# Minibinder substitutions against UPF0102 protein KC933_25315

The target is UPF0102 protein KC933_25315 from Myxococcia, or possibly one domain of it.

Target sequence: MPSPTQTFGYAQEMVAEDHLIRAGYHIIERNWRAAGAEIDRVAWDGEILCFVEVRARSRRDYGRPEETVGRAKQRHVVRAATAFLMAFAPGALPMVRFDVVSVQPTPDGEWAVSLFKDAFDAGH

Starting binder sequence: PPSPEKIKEIEEIQKKGVEEFFQFLDDLYEELGLAGEDADNEELDNFVIHLMIAVYIFLYILLPIILQ

Backbone model:
Amino acid sequence: MPSPTQTFGYAQEMVAEDHLIRAGYHIIERNWRAAGAEIDRVAWDGEILCFVEVRARSRRDYGRPEETVGRAKQRHVVRAATAFLMAFAPGALPMVRFDVVSVQPTPDGEWAVSLFKDAFDAGH
Amino acid sequence: PPSPEKIKEIEEIQKKGVEEFFQFLDDLYEELGLAGEDADNEELDNFVIHLMIAVYIFLYILLPIILQ
């Protein structure tokens, strides 16, 4: 459950999740933690197992395009994803993908949501 | 081929091994103060990924051969 200090981030994650569901994803885990890291969402996109990072951007996030996740964060997501695969898919390794959902406020006070499939790889 | 009883035994060892390993990793990152979202320690992160691969190979490749 989110802490009181995470209420804003929780709302943005739910906006991202709604977008994923409308895009046909099937959510199987939320805020899954292992190995000192966390995955915001784990979901199927058809037969592809997707590890999804939700990015909340402000208009002041210079130099951080929607599909670019910082190197340290990529390592954290890959670490948690590796742990997930060890726990839940030891006998049959599916096709995997790392996706990013960008959630950004618009001038009208709404949310702009963009889904970037295959935004980064395991890098290693 | 191994018996159904042996298969279940191996699977129980594998499951318990993974659970204990994950607890060890969680404790390690917590003790080092590196469990936070903003933590950045590339050397530890890379070591841990390679360690996870090694543990996977031991539990799911080598251990079944050893115990059969």
């Amino acid at each position: 459950m989110p802490s009181p200090t995470q209420t804003f981030g929780y709302a943005q994650e739910m906006v991202a999740e709604d977008h994923l569901i409308r895009a046909g994803y099937h959510i199987i885990e939320r805020n899954w933690r292992a190995a000192g890291a966390e995955i915001d969402r784990v979901a199927w996109d058809g037969e592809i197992l997707c590890f999804v990072e939700v990015r909340a951007r402000s208009r002041r996030d210079y130099g951080r395009p929607e599909e670019t996740v910082g190197r340290a964060k990529q390592r954290h997501v890959v670490r948690a994803a590796t742990a997930f695969l060890m726990a839940f898919a030891p006998g049959a390794l599916p096709m995997v993908r790392f996706d990013v959902v960008s959630v950004q406020p618009t001038p009208d006070g709404e949310w702009a949501v963009s889904l970037f499939k295959d935004a980064f790889d395991a890098g290693h | 081929p191994p018996s159904p009883e042996k298969i279940k035994e191996i699977e129980e060892i594998q499951k318990k091994g993974v659970e204990e390993f994950f607890q060890f990793l969680d404790d390690l990152y917590e003790e080092l103060g590196l469990a936070g979202e903003d933590a950045d320690n590339e050397e530890l992160d890379n070591f841990v990924i390679h360690l996870m691969i090694a543990v996977y190979i031991f539990l799911y490749i080598l251990l079944p051969i050893i115990l059969q």

All structures and outcomes here are computed rather than measured, and real binding may differ.

Design 1. Ala35Ile, Val48Ala and Val55Leu together rank far lower than the starting binder, which remains the parent sequence. In the binder's loop, Ile35 rests against target Gly36. In helix 2, Leu55 keeps the contact with target Met86, but the shorter Ala48 gives up most of valine's packing on target Arg79. Binder Met52 picks up Arg79, while Phe21 loses Met86. The lost packing may matter, but no single substitution can be blamed.

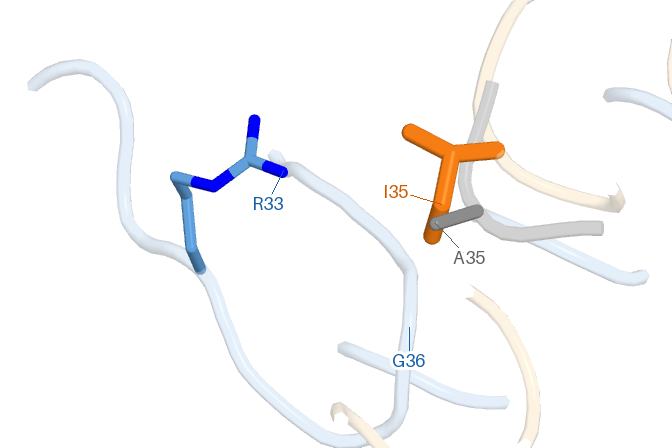
Binder Ala35Ile beside target Arg33 and Gly36, with the old side chain in gray, the new one in orange and target residues in blue. The close-ups each come from a single predicted structure, whose polar contacts are dashed; the text goes by what most predictions agree on, which may be fewer bonds.

Design 2. Gly17Ala is predicted to be neutral and is not kept. Neither residue makes a lasting target contact from this position in helix 1, and alanine's greater helix propensity brings no evident gain.

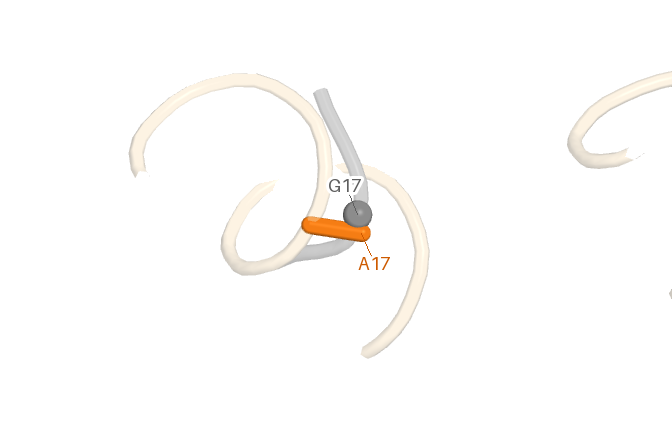
Binder Gly17Ala, with no target residue near enough to draw.

Design 3. With Glu37Asp, predicted binding is essentially unchanged. The loop glutamate only grazes target Lys73 and His76, whereas aspartate forms a salt bridge with Lys73. Exposed ion pairs compete with water, which may explain the lack of benefit. The parent sequence keeps Glu37.

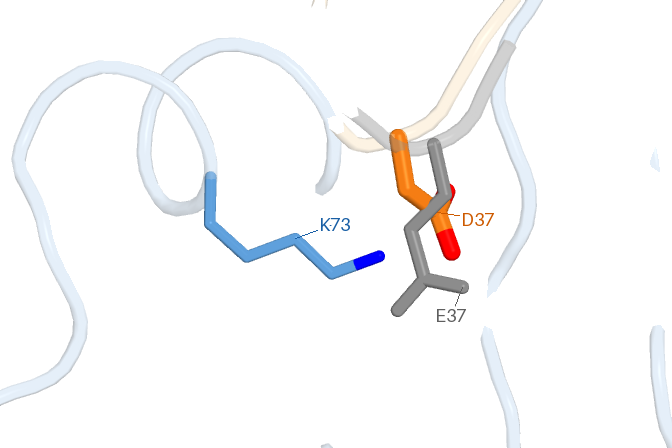
Binder Glu37Asp beside target Lys73.

Design 4. Tyr29Arg is predicted to impair binding and is dropped. The helix 1 tyrosine packs against target Gly36 and Arg79 and hydrogen-bonds to the latter. Arginine instead puts a positive charge beside Arg79, probably causing repulsion. Binder Leu25 also leaves target Ala35, and binder Asp26 loses its hydrogen bonds to the backbone of target Ala35 and Gly36. New contacts from binder Val18 to target Met86 and binder Asp40 to target His76 do not compensate.

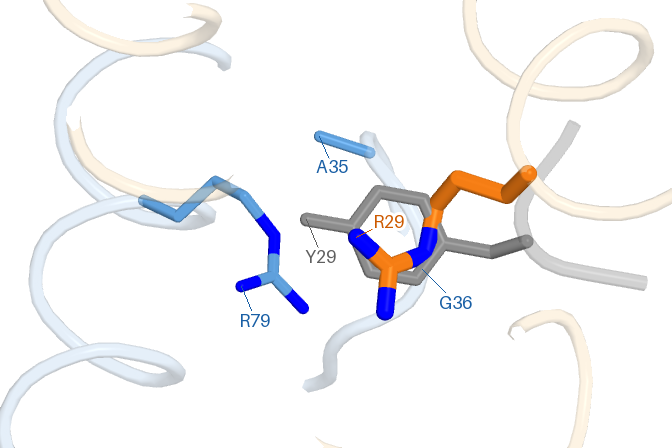
Binder Tyr29Arg with target Ala35, Gly36 and Arg79.

Design 5. Combining Phe21Met, Phe22Tyr and Tyr60Val greatly reduces predicted binding, so none is kept. Met21 loses phenylalanine's contact with target Met86. Tyr22 trades target Met86 and Ala87 for Ala34, while staying on Ala83 and hydrogen-bonding to its backbone. In helix 2, Val60 scarcely reaches target Pro90, where tyrosine packed. Thinner hydrophobic cover around Met86 and Pro90 is a plausible shared cause.

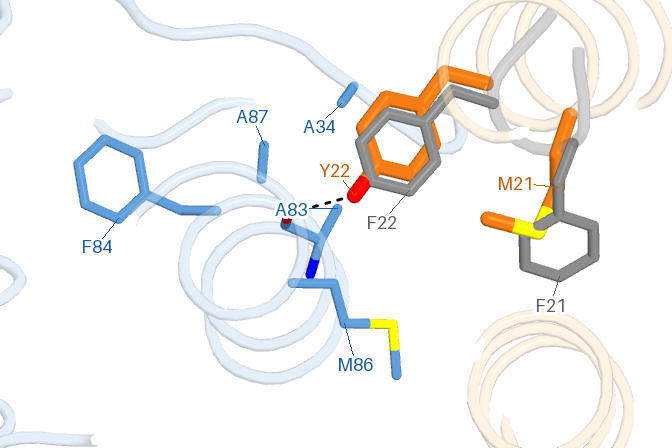
Binder Phe22Tyr and Phe21Met with target Ala34, Ala83, Phe84, Met86 and Ala87.

Design 6. Phe21Tyr ranks lower, and the parent sequence stands. The helix 1 ring no longer stays against target Met86, and binder Ile49 loses target Val78. The added hydroxyl may be awkward to accommodate beside a nonpolar methionine.

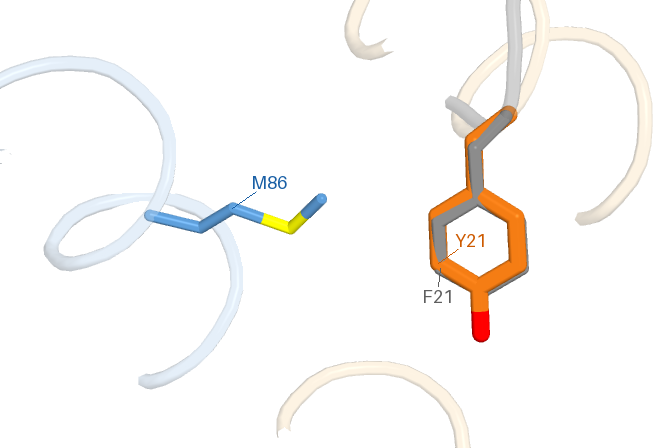
Binder Phe21Tyr beside target Met86.

Design 7. Phe22Trp is predicted to bind worse and is not carried forward. Phenylalanine covers Ala83, Met86 and Ala87 on a target helix, while tryptophan keeps Ala83 and Met86 but misses Ala87. The larger ring may be too bulky to sit well here.

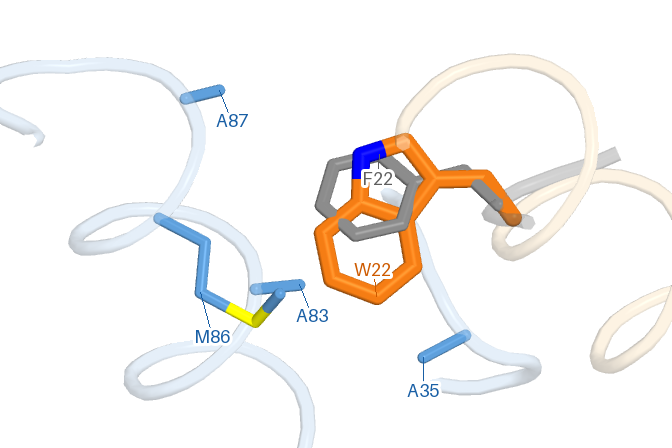
Binder Phe22Trp with target Ala35, Ala83, Met86 and Ala87.

Design 8. Val18Asp is predicted to be deleterious, so valine stays. Both residues only brush target Met86 from helix 1, but with aspartate, neighboring binder Phe21 loses its packing on that methionine. A carboxylate probably suits the edge of this hydrophobic patch poorly.

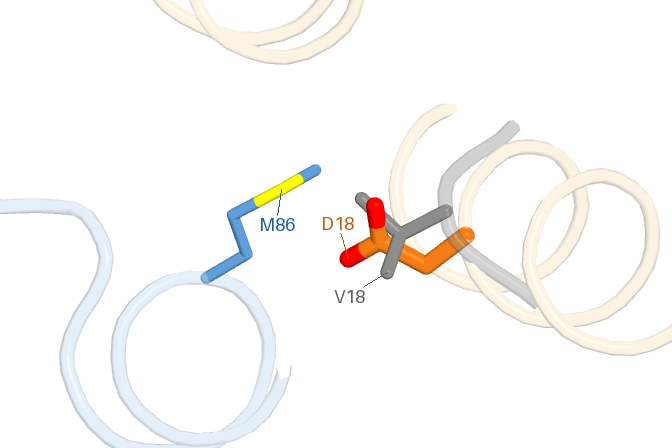
Binder Val18Asp beside target Met86.

Design 9. Tyr29Phe, Glu42Phe and His50Asn together rank far lower and are discarded. In the parent sequence, Tyr29 hydrogen-bonds to target Arg79, Glu42 lies against target Arg75, and His50 has no consistent target contact. The variant cannot be placed reliably on the target, so its contacts offer no explanation. Removing a hydroxyl and a negative charge near these arginines may contribute.

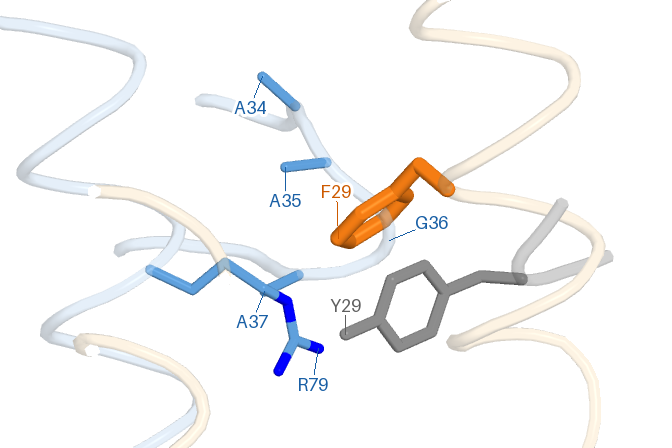
Binder Tyr29Phe, with the variant laid onto the earlier design's pose, near target Ala34, Ala35, Gly36, Ala37 and Arg79.

Design 10. Predicted binding is reduced by Phe21Asp, which is not kept. Aspartate hardly reaches target Met86, where the ring had packed. The design ranks lower even though binder Phe22 gains target Trp32, Met52 gains target Arg79, and Tyr56 hydrogen-bonds to the backbone of target Gly91. Together with design 6, this suggests that position 21 needs a nonpolar side chain.

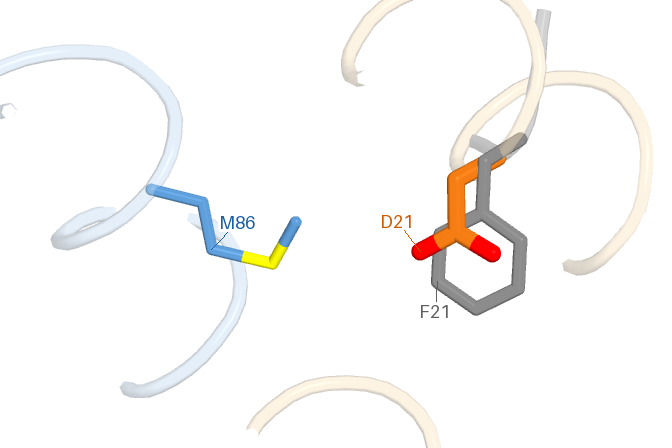
Binder Phe21Asp beside target Met86.

Design 11. Phe22Met ranks about level with the parent sequence and is not adopted. Like tryptophan, methionine keeps target Ala83 and Met86 and loses Ala87. Here, however, binder Val18 packs on both Met86 and Ala87, perhaps making up the difference. An aromatic ring appears dispensable at position 22.

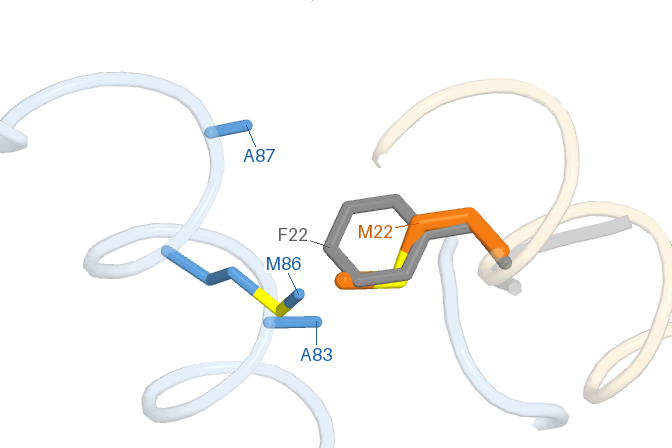
Binder Phe22Met with target Ala83, Met86 and Ala87.

Design 12. Phe22Tyr, Asp40Gln and Met52Leu are jointly predicted to impair binding severely, and the parent sequence stays. There, loop residue Asp40 touches target Ala72 and forms a salt bridge with Arg75, while Met52 in helix 2 spans target Ala35, Thr82, Ala83 and Met86. Glutamine removes the charge, and branched leucine may fit less well than flexible methionine. The variant's binding mode is too uncertain to check either idea or to judge Tyr22.

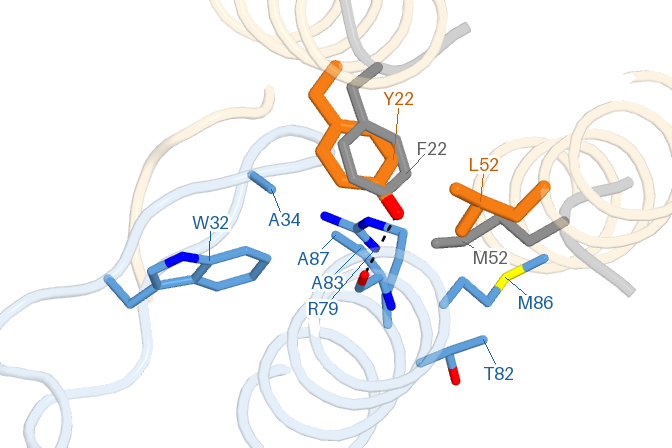
Binder Phe22Tyr and Met52Leu with target Trp32, Ala34, Arg79, Thr82, Ala83, Met86 and Ala87.

Design 13. Ala35Gly leaves predicted binding about the same and is not kept. Either binder residue only skims target Arg33 and Gly36, so the methyl group seems to contribute little.

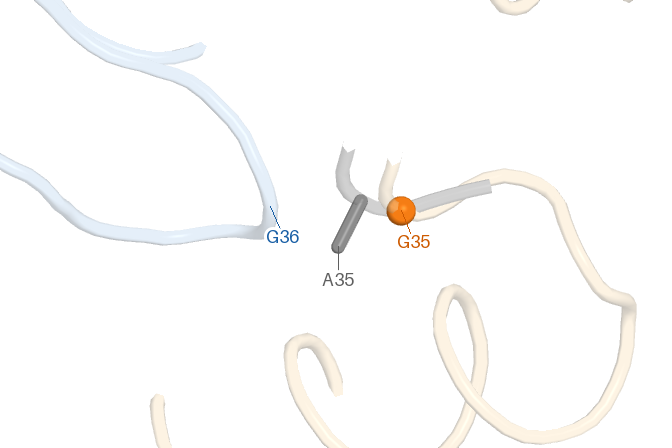
Binder Ala35Gly beside target Gly36.

Design 14. Glu37Asp, Ala39Gly and Ile49Tyr together rank higher, and this design becomes the parent sequence. Asp37 again pairs with target Lys73, and Gly39 retains alanine's backbone hydrogen bond to target His76. In helix 2, Tyr49 gives up isoleucine's packing on target Val78 and Arg79 and only grazes Thr82. Binder Met52 gains Arg79 as Val48 loses it. These contacts do not readily explain the improvement. Glu37Asp alone was neutral, which points to the other substitutions or to the combination.

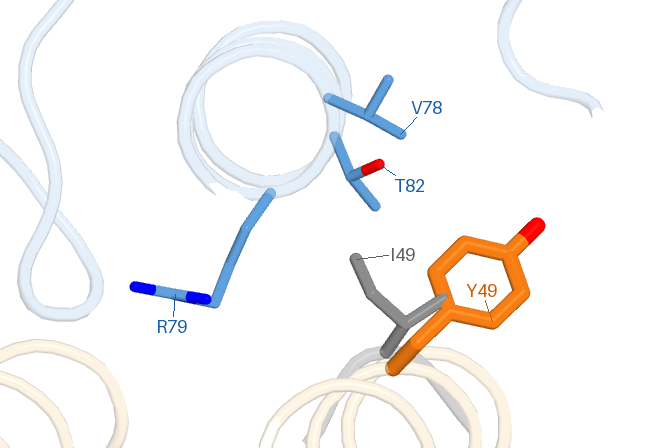
Binder Ile49Tyr with target Val78, Arg79 and Thr82.

Design 15. Phe22Leu is predicted to improve binding and joins the parent sequence. Phenylalanine now touches target Ala83 and Met86, and leucine keeps only Ala83. As with Met22, binder Val18 packs on Met86 and Ala87. Binder Ala35 also settles against target Gly36, although Tyr56 loses its packing and backbone hydrogen bond at target Pro90. A compact side chain may let helix 1 sit better, consistent with tryptophan ranking lower.

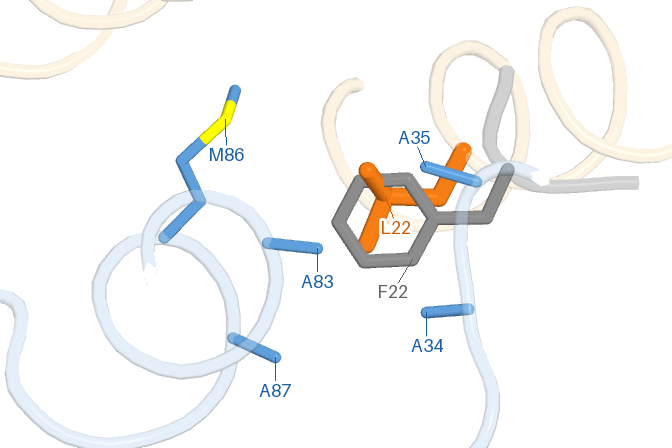
Binder Phe22Leu with target Ala34, Ala35, Ala83, Met86 and Ala87.

Design 16. With Asp37Thr, Asp45Glu and Tyr49Val, the binder is predicted to bind worse, so the parent sequence is retained. Thr37 exchanges the salt bridge with target Lys73 for a backbone hydrogen bond to His76. Asp45 in helix 2 pairs with both target Arg75 and Arg79, whereas the longer glutamate keeps only the Arg79 salt bridge. Tyr49, which in this parent packs on target Val78 and His124, gives way to a valine with no lasting contact. Binder Tyr56 also leaves target Leu93. Any of these losses could contribute.

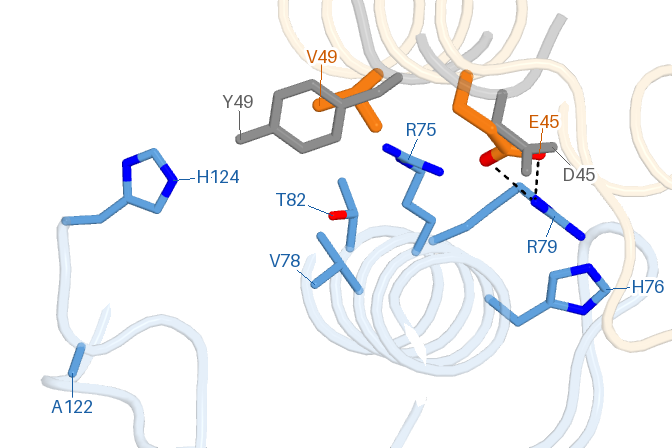
Binder Asp45Glu and Tyr49Val with target Arg75, His76, Val78, Arg79, Thr82, Ala122 and His124.

Design 17. Ile66Glu is predicted to be neutral and is not kept. Near the end of helix 2, neither residue stays in contact with the target, which probably explains why a charge is tolerated.

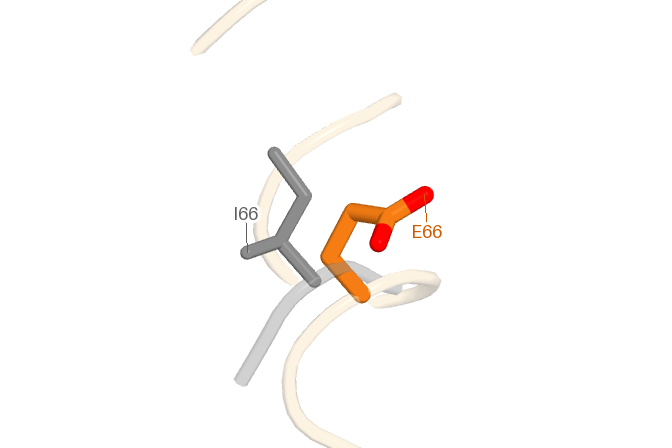
Binder Ile66Glu, with no target residue within drawing range.

The best overall is design 15, which carries Phe22Leu, Glu37Asp, Ala39Gly and Ile49Tyr. It ranks far higher than the starting binder, and its interface is predicted with confidence.

Final binder sequence: PPSPEKIKEIEEIQKKGVEEFLQFLDDLYEELGLAGDDGDNEELDNFVYHLMIAVYIFLYILLPIILQ

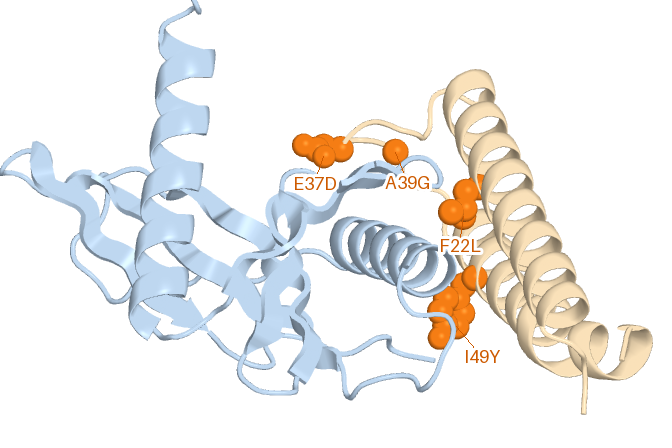
The final complex, with the target in pale blue, the binder in pale orange and side chains that differ from the start as orange spheres.

The predictions favor hydrophobic cover over target Ala83, Met86 and Ala87, supplied by binder Val18, Phe21, Leu22, Met52 and Val55. Position 21 does best as phenylalanine, and position 22 as a medium-sized aliphatic residue. Along helix 2, binder Tyr49 meets target Val78 and His124, Tyr56 meets Leu93, and Tyr60 meets Pro90, although none was tested alone.

Around target Lys73, Arg75 and Arg79, the favored designs place acidic or hydrogen-bonding side chains: binder Asp37, Asp40, Glu42, Asp45 and Tyr29. Of these, only Tyr29 has support from a single substitution. Binder Asp26 hydrogen-bonds to the backbone of target Ala35 and Gly36, and the backbone of binder Gly39 bonds to target His76.

The predictions disfavor a positive charge at binder position 29, aspartate at 18 or 21, tyrosine at 21 and tryptophan at 22.